# Reading the interface of a NapD minibinder

The starting design is a 93-residue minibinder that lies across the strands of its target, the chaperone NapD from Gammaproteobacteria.

Target sequence: MAICSLIVQANPQCLDTVKESLGAMKGVEVHAHNEQGKMVVSIDHPSRTYCSQAMSDMTQIQGVMSTSLVYEYQEDLEPGFASK

Starting design: SNHMKLEATLILRDKNGERYKTTAEVLEVDDTDPERVRLVFRYFDRDDDEYDTGEATFLRAILEDVGEAPAGPPRLKGHHRPQMFVKLVENAQ

In silico complex, binder last:
Amino acid sequence: MAICSLIVQANPQCLDTVKESLGAMKGVEVHAHNEQGKMVVSIDHPSRTYCSQAMSDMTQIQGVMSTSLVYEYQEDLEPGFASK
Amino acid sequence: SNHMKLEATLILRDKNGERYKTTAEVLEVDDTDPERVRLVFRYFDRDDDEYDTGEATFLRAILEDVGEAPAGPPRLKGHHRPQMFVKLVENAQ
Repeated sequence: MAICSLIVQANPQCLDTVKESLGAMKGVEVHAHNEQGKMVVSIDHPSRTYCSQAMSDMTQIQGVMSTSLVYEYQEDLEPGFASK
Repeated sequence: SNHMKLEATLILRDKNGERYKTTAEVLEVDDTDPERVRLVFRYFDRDDDEYDTGEATFLRAILEDVGEAPAGPPRLKGHHRPQMFVKLVENAQ
């Protein structure tokens, strides 16, 4: 299972439609944006390869200029997962 | 304090795996590093029915540029895939 936090740079004139398109993608949430079209986005999905696929698919959305990974939460070995 | 306040949203999963959001109370902010800001926070643990504490770090540039930033995976016990987002809010006077 994976969580990815990323920045999506969108054309500022396309912000609303980009937000709608991103919000329609499974496991994707738009948390914030600035007036220059920089958007804080997360992907929460069971499939680790889905995050890569989703980031690639985001570049196909009209108005999206780029995506940049900020954090990738990988499988955690903390005792809390193994504990009772 | 009269400077900008940080509001932290913590995303956790309960015993059934259901995702929920809660506001974390920011207790300490260490912003001496030019790139990273570390915070200590308190949150209500629904599974234990009590308050607990955790730590997280976020990139200053994202918070300043967008007004909200993802933290790296927060350090707290007993939670699978915790997330945190940090937002600047104006001091209410």

Binder residues Ile62, Val66, Pro70, Gln83 and Phe85 cover a surface that includes target Ile3, Ile7, Val40 and Val70. Salt bridges link binder Arg13 and Arg81 to target Asp44, binder Arg19 and Lys21 to target Glu29, and binder Asp65 to target Lys38.

All structures and binding outcomes here are computed, so experiments might show something different. Each variant is built from the best design so far, called the reference. Residues belong to the binder unless marked as the target's.

## 1. Positions 36 and 80

Q: Arg36 grazes target Tyr71, and His80 grazes target Met1. What binding outcome is expected from arginine 36 to tryptophan with histidine 80 to phenylalanine?

A: Likely much impaired relative to the reference. The variant cannot be placed reliably, so contacts offer no explanation.

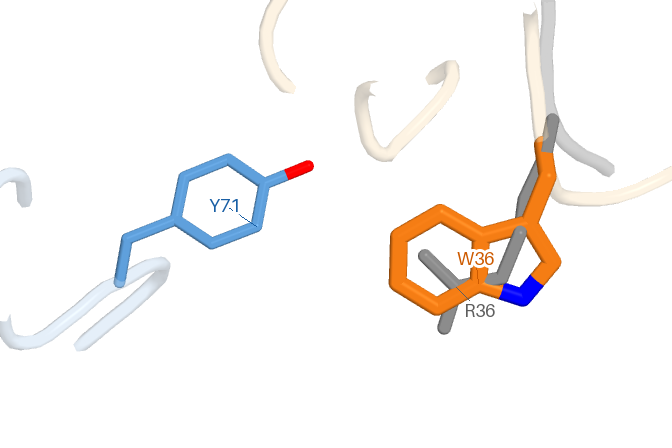
Arginine 36 to tryptophan near target Tyr71, overlaid on the reference pose, with the old side chain gray, the new one orange and the target blue. These views use one predicted model apiece and draw its polar contacts as dashes; the text goes by what most predictions agree on, which may be fewer bonds.

## 2. Positions 72 and 85

Q: Loop residue Gly72 brushes target Tyr71, while strand residue Phe85 rests on target His31 and Val40. How do glycine 72 to valine and phenylalanine 85 to serine look for binding?

A: Poor; predicted binding deteriorates. Val72 meets target Tyr71, Pro79, Gly80 and Phe81, but Ser85 holds no lasting contact and Pro70 leaves target Val70. The added loop packing may not repay the lost ring.

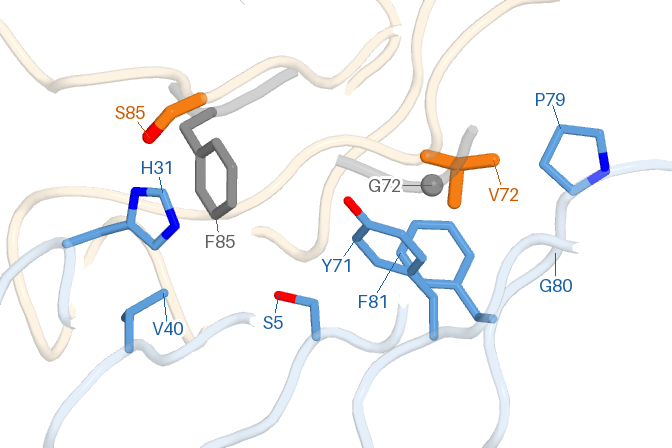
Glycine 72 to valine and phenylalanine 85 to serine, with target His31, Val40 and Tyr71.

## 3. Positions 19, 62, 65 and 71

Q: Arg19 pairs with target Glu29, Ile62 covers target Ile7 and Val70, Asp65 bonds to target Asn34 and Lys38, and Ala71 skims target Tyr71. Any binding penalty from arginine 19 to glutamate, isoleucine 62 to arginine, aspartate 65 to tyrosine and alanine 71 to aspartate?

A: Yes, a large predicted penalty, and no dependable bound arrangement emerges. Repulsion from target Glu29 and a charge on a nonpolar patch are plausible causes.

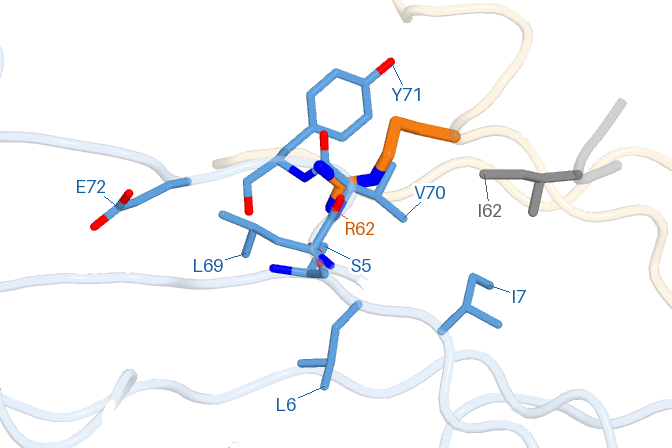
Isoleucine 62 to arginine, overlaid on the reference pose near target Ile7 and Val70.

## 4. Positions 68 and 83

Q: Strand residues Glu68 and Gln83 touch target Ala32 and Ile3, respectively. Is the interaction likely to be reinforced by glutamate 68 to tyrosine and glutamine 83 to methionine?

A: Yes, likely reinforced, and both replacements enter the reference. Tyr68 spans target His31, Ala32 and Val40, while Met83 stays on target Ile3. Less polar side chains probably suit this surface, though their separate contributions are unknown.

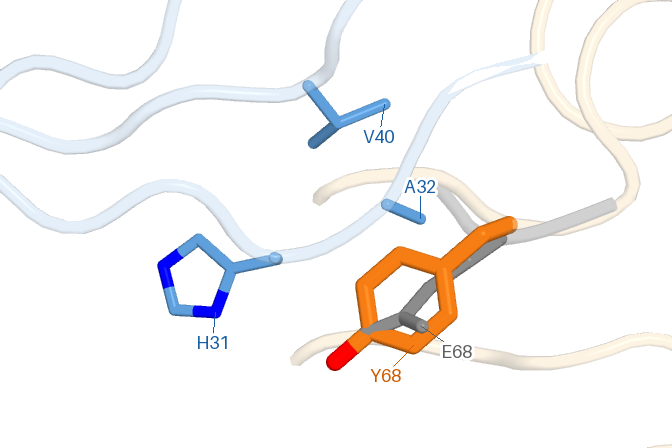
Glutamate 68 to tyrosine, with target His31, Ala32 and Val40.

## 5. Positions 66, 82, 84 and 88

Q: Helix residue Val66 contacts target Ala32, His33, Lys38 and Val40, and Pro82 meets target Tyr73. Met84 and Leu88 have no regular partner. Would valine 66 to isoleucine, proline 82 to alanine, methionine 84 to alanine and leucine 88 to arginine make a stronger or weaker candidate?

A: Stronger, by prediction, and all four are carried forward. Ile66 trades target Ala32 for Asn34, Ala82 grazes target Ile3, Ala84 grazes target Tyr71, and Arg88 stays free. His80 exchanges a hydrogen bond to target Glu75 for a backbone one to target Tyr73. The loop may sit better, but no single replacement can be credited.

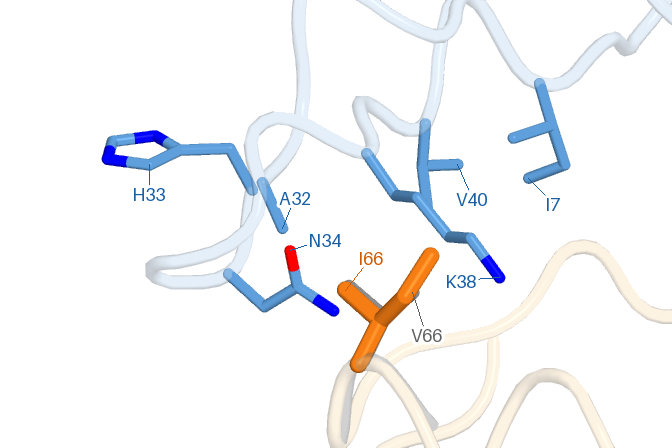
Valine 66 to isoleucine, with target His33, Asn34, Lys38 and Val40.

## 6. Positions 11 and 19

Q: Ile11 lightly touches target Glu29 and His31, and Arg19 pairs with that glutamate. What is expected from isoleucine 11 to leucine with arginine 19 to glycine?

A: Binding is likely impaired. Leu11 keeps the light contacts and Met83 gains target Ser42, but Gly19 contacts nothing steadily. Losing the salt bridge, or loosening a strand with glycine, may be responsible.

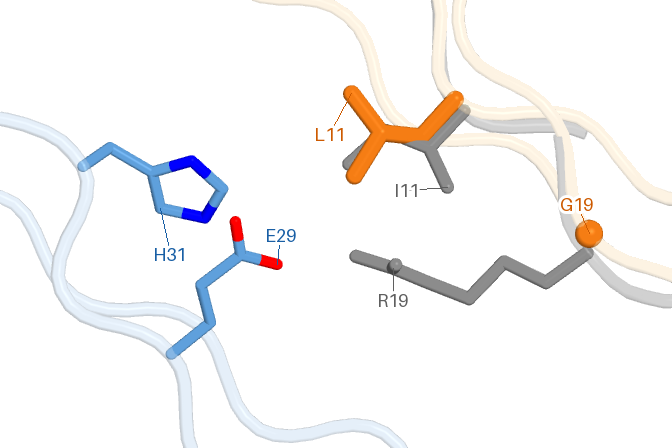
Isoleucine 11 to leucine and arginine 19 to glycine, with target Glu29 and His31.

## 7. Positions 66 and 81

Q: Ile66 lies against target His33, Asn34, Lys38 and Val40. Loop residue Arg81 touches target Met1, Ile3 and Glu75, and bonds to target Asp44 and the target His45 backbone. How do isoleucine 66 to glutamine and arginine 81 to glutamate look?

A: Very poor; modelled binding deteriorates sharply. Gln66 meets target Ile7 and Lys38, and Glu81 keeps only target Met1. Arg19 picks up target Asp44, but Asp65 and His80 lose their backbone hydrogen bonds to the target. An acid near target Asp44 and added polarity at 66 may both hurt.

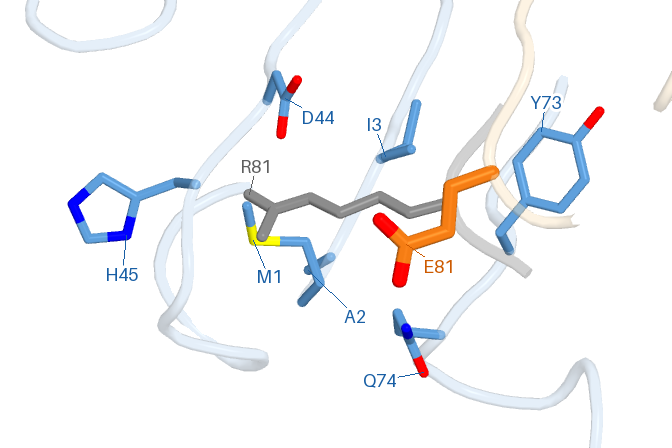
Arginine 81 to glutamate, with target Met1, Ile3, Asp44 and His45.

## 8. Positions 66 and 84

Q: Ile66 sits on the patch around target Lys38 and Val40, and Ala84 skims target Tyr71. Any binding penalty from isoleucine 66 to valine with alanine 84 to valine?

A: Essentially none is predicted, and no bonus either, so the reference stands. Val66 regains target Ala32 in place of Asn34, Val84 remains marginal, and Tyr68 leaves target Val40. Either branched side chain seems adequate at 66.

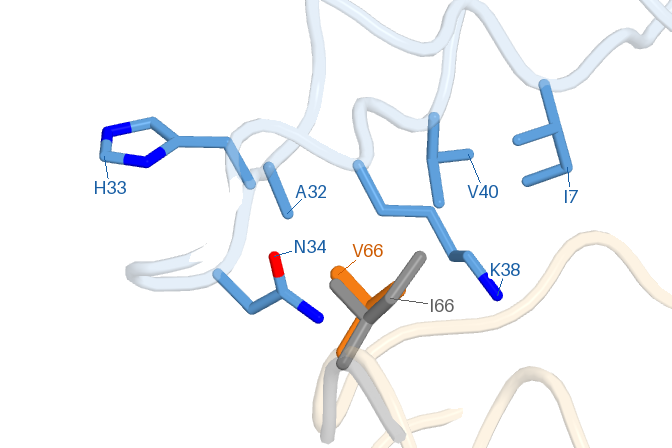
Isoleucine 66 to valine, with target Ala32, His33, Lys38 and Val40.

## 9. Positions 71, 72, 82 and 85

Q: Ala71 and Gly72 brush target Tyr71, Ala82 brushes target Ile3, and Phe85 covers target His31 and Val40. Is the interaction likely to be reinforced by alanine 71 to glutamate, glycine 72 to leucine, alanine 82 to valine and phenylalanine 85 to leucine?

A: No, it is predicted to be badly undermined. Glu71 and Leu72 stay peripheral, and Val82 settles on target Ile3. Leu85 misses target Val40, Pro70 leaves target Tyr71, and His80 loses its backbone bond. Reduced coverage and disturbed loops may both matter.

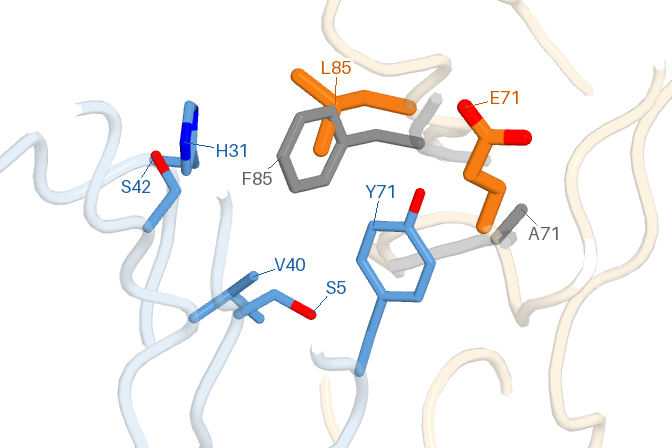
Phenylalanine 85 to leucine and alanine 71 to glutamate, with target His31, Val40 and Tyr71.

## 10. Positions 74, 80, 84 and 85

Q: Pro74 and Ala84 graze target Tyr71, His80 bonds to target Tyr73, and Phe85 covers target His31 and Val40. What is expected from proline 74 to alanine, histidine 80 to glutamate, alanine 84 to valine and phenylalanine 85 to histidine?

A: Binding is likely much impaired. Ala74 and Val84 disengage, Glu80 scarcely reaches target Tyr73, and His85 retains only target His31. Lost packing at 80 and 85 is a plausible cause.

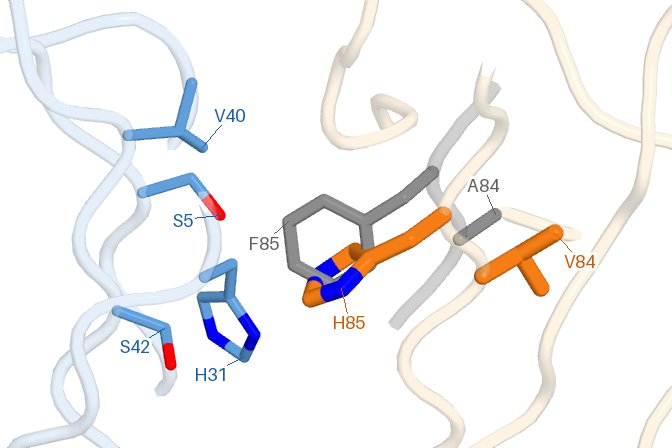
Phenylalanine 85 to histidine and alanine 84 to valine, with target His31 and Val40.

## 11. Positions 11, 21, 59 and 72

Q: Ile11 skims target Glu29 and His31, Lys21 pairs with target Glu29, Leu59 has no regular partner, and Gly72 brushes target Tyr71. How do isoleucine 11 to valine, lysine 21 to leucine, leucine 59 to alanine and glycine 72 to methionine look?

A: Very poor; computed binding falls steeply. Of the new residues, only Met72 touches the target, and faintly. Pro70 leaves target Tyr71, and His80 loses its backbone bond. Bulk at 72 may shift the loop, while smaller strand residues could loosen the fold.

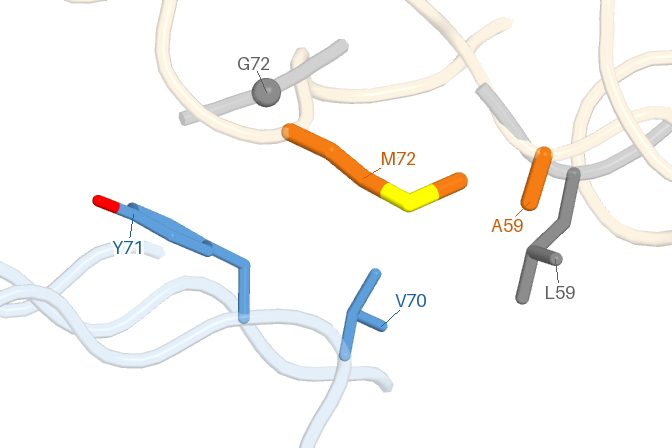
Glycine 72 to methionine and leucine 59 to alanine, with target Val70 and Tyr71.

## 12. Positions 13, 21, 71 and 72

Q: Arg13 pairs with target Asp44 and Lys21 with target Glu29, while Ala71 and Gly72 skim target Tyr71. Any penalty from arginine 13 to methionine, lysine 21 to alanine, alanine 71 to lysine and glycine 72 to methionine?

A: Yes, a heavy predicted penalty. Lys71 leans on target Tyr71, but the salt bridges from 13 and 21 vanish, and Arg19 switches from target Glu29 to Asp44. Too little positive charge may remain facing these acids.

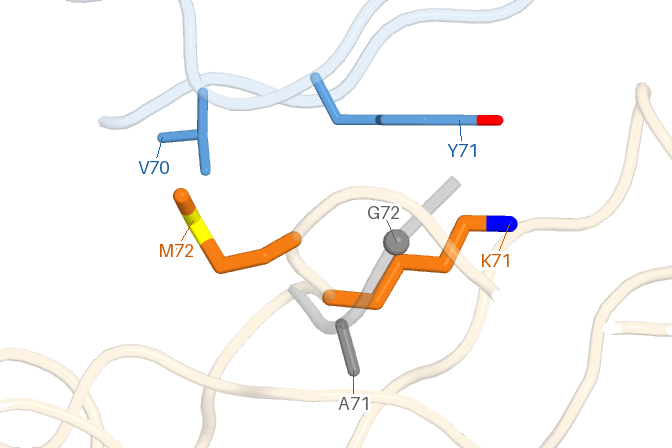
Glycine 72 to methionine and alanine 71 to lysine, with target Val70 and Tyr71.

## 13. Positions 68 and 70

Q: Tyr68 covers target His31, Ala32 and Val40. On the same strand, Pro70 nestles among target Ser5, Val40, Val70 and Tyr71. Is the interaction likely to be reinforced by tyrosine 68 to phenylalanine and proline 70 to glycine?

A: No, it is expected to be severely undermined. Phe68 keeps the same partners, whereas Gly70 makes only glancing contact. This points to the missing proline ring, which supplies both packing and rigidity, though that replacement is not tested alone.

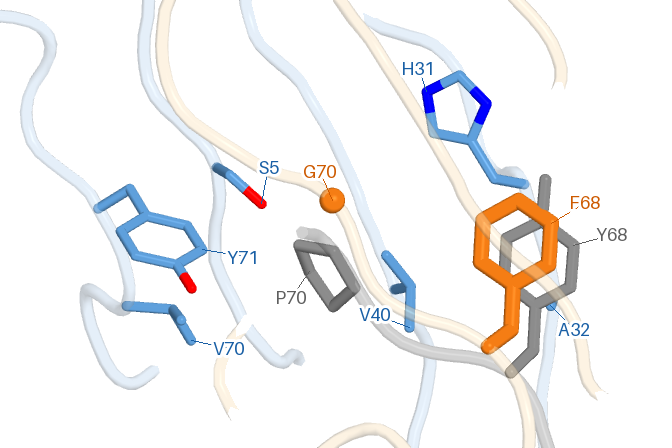
Tyrosine 68 to phenylalanine and proline 70 to glycine, with target Ser5, His31, Val40 and Tyr71.

## 14. Positions 21, 65, 66 and 81

Q: Lys21, Asp65 and Arg81 pair with target Glu29, Lys38 and Asp44, respectively, and Ile66 rests on the patch around target Val40. Would lysine 21 to glutamine, aspartate 65 to glutamate, isoleucine 66 to valine and arginine 81 to glutamine make a stronger or weaker candidate?

A: Neither; it is modelled as about equivalent and is not carried forward. Glu65 still bonds to target Asn34 and Lys38, Val66 stays packed, Gln21 disengages, and Gln81 touches target Met1 and Tyr73. The charges at 21 and 81 seem dispensable here, perhaps because Arg19 gains a bridge to target Asp44.

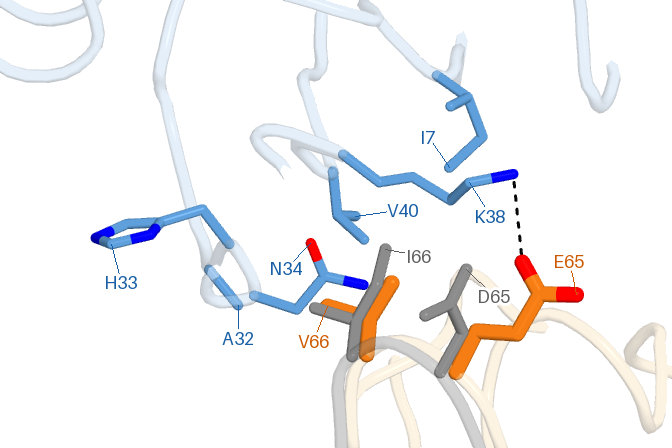
Isoleucine 66 to valine and aspartate 65 to glutamate, with target Asn34, Lys38 and Val40.

## 15. Positions 73 and 80

Q: Pro73 rests on target Tyr71 and Tyr73, and His80 also touches the latter, with a backbone hydrogen bond. What is expected from proline 73 to tryptophan with histidine 80 to methionine?

A: Binding is likely impaired. Trp73 only skims target Tyr71 and Pro79, and Met80 keeps the packing without the bond. Thr57 and Leu59 reach target Phe81, apparently too little to offset the reduced contact with the tyrosines.

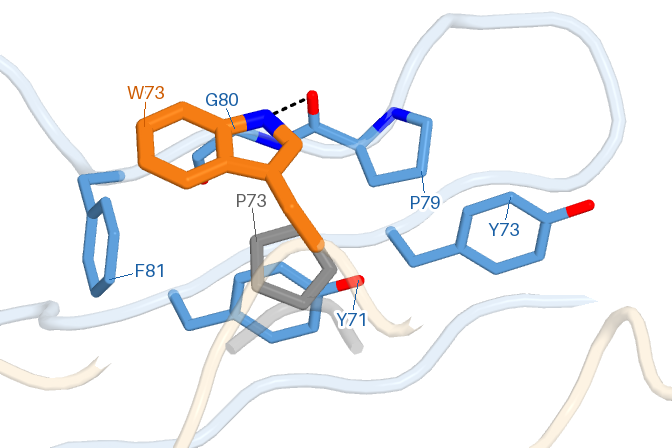
Proline 73 to tryptophan, with target Tyr71, Tyr73 and Pro79.

## 16. Positions 65, 70, 82 and 83

Q: Asp65 bonds to target Asn34 and Lys38, and Pro70 contacts target Ser5, Val40, Val70 and Tyr71. Ala82 grazes target Ile3, and Met83 meets target Ile3 and Asp44. How do aspartate 65 to glutamate, proline 70 to leucine, alanine 82 to histidine and methionine 83 to leucine look?

A: Very poor; predicted binding deteriorates greatly. Glu65 merely rests on target Lys38, Leu70 keeps only target Ser5 and Val40, His82 stays marginal, and Leu83 keeps target Ile3. Since variant 14 tolerates Glu65, suspicion falls on the others, particularly the lost proline.

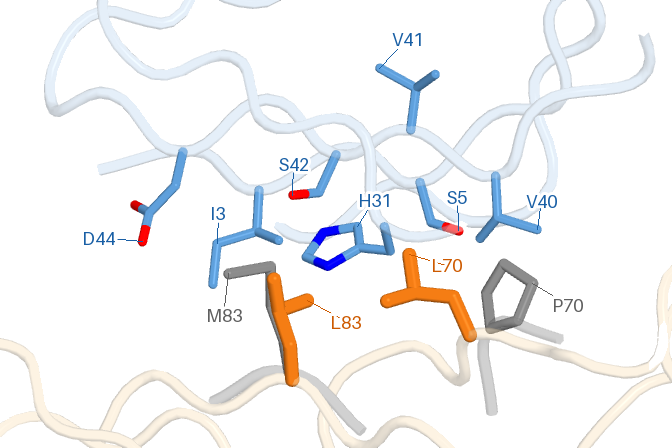
Proline 70 to leucine and methionine 83 to leucine, with target Ile3, Ser5 and Val40.

## 17. Positions 19, 62, 81 and 85

Q: Arg19 and Arg81 pair with target Glu29 and Asp44, respectively. Ile62 covers target Ile7 and Val70, and Phe85 covers target His31 and Val40. Any penalty from arginine 19 to asparagine, isoleucine 62 to valine, arginine 81 to tyrosine and phenylalanine 85 to histidine?

A: Yes, a large computed penalty. Tyr81 lies on target Met1, Ile3 and Tyr73, but Asn19 and Val62 hardly reach the target, and His85 misses target Val40. Arg13 also loses its salt bridge. Losses of charge pairing and packing probably add up.

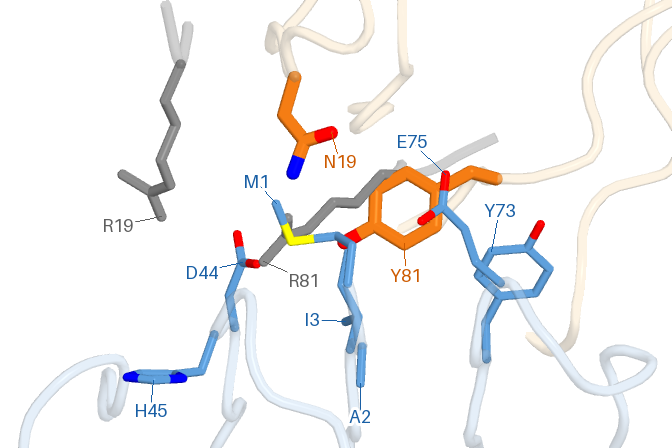
Arginine 81 to tyrosine and arginine 19 to asparagine, with target Met1, Ile3, Asp44 and Tyr73.

## 18. Positions 65 and 73

Q: Asp65 bonds to target Asn34 and Lys38, and Pro73 sits against target Tyr71 and Tyr73. Is the interaction likely to be reinforced by aspartate 65 to tyrosine and proline 73 to methionine?

A: No, it is predicted to be greatly undermined. Tyr65 keeps the backbone bond to target Asn34 but cannot form the salt bridge, and Met73 leaves the tyrosines for target Gly80. Ile66 and Pro70 also shed contacts, suggesting a wider loss of fit.

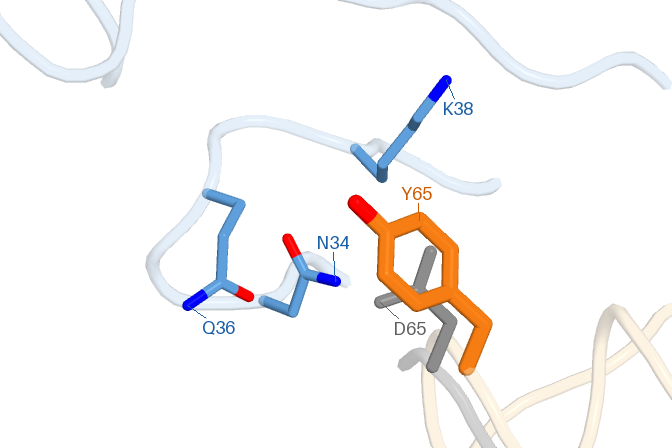
Aspartate 65 to tyrosine, with target Asn34, Gln36 and Lys38.

## The resulting design

Variant 5 is the overall best, with predicted binding far better than the starting design's. It carries Ile66, Tyr68, Ala82, Met83, Ala84 and Arg88.

Final sequence: SNHMKLEATLILRDKNGERYKTTAEVLEVDDTDPERVRLVFRYFDRDDDEYDTGEATFLRAILEDIGYAPAGPPRLKGHHRAMAFVKRVENAQ

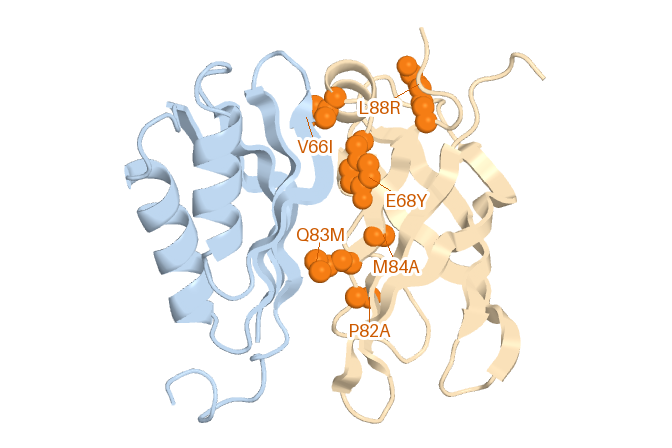
The final complex, with the target pale blue, the binder pale orange and side chains that differ from the start as orange spheres.

## What NapD wants from a binder

The predictions favor close, largely nonpolar coverage of the target's strands. Around target Val40, that means isoleucine or valine at binder position 66, tyrosine at 68, proline at 70 and phenylalanine at 85, flanked by Ile62 and Met83. Pro73 and His80 suit the surface around target Tyr73.

They also favor complementary charges: an acid at 65 for target Lys38, and basic residues, particularly Arg13 and Arg19, for target Asp44 and Glu29. Glutamine appears tolerable at 21 and 81.

The predictions disfavor replacing Pro70, Pro73 or Phe85, enlarging Gly72, placing an acid at 19 or 81, or stripping charge from 13 or 19. Every variant combines replacements, so these preferences for single positions remain inferences.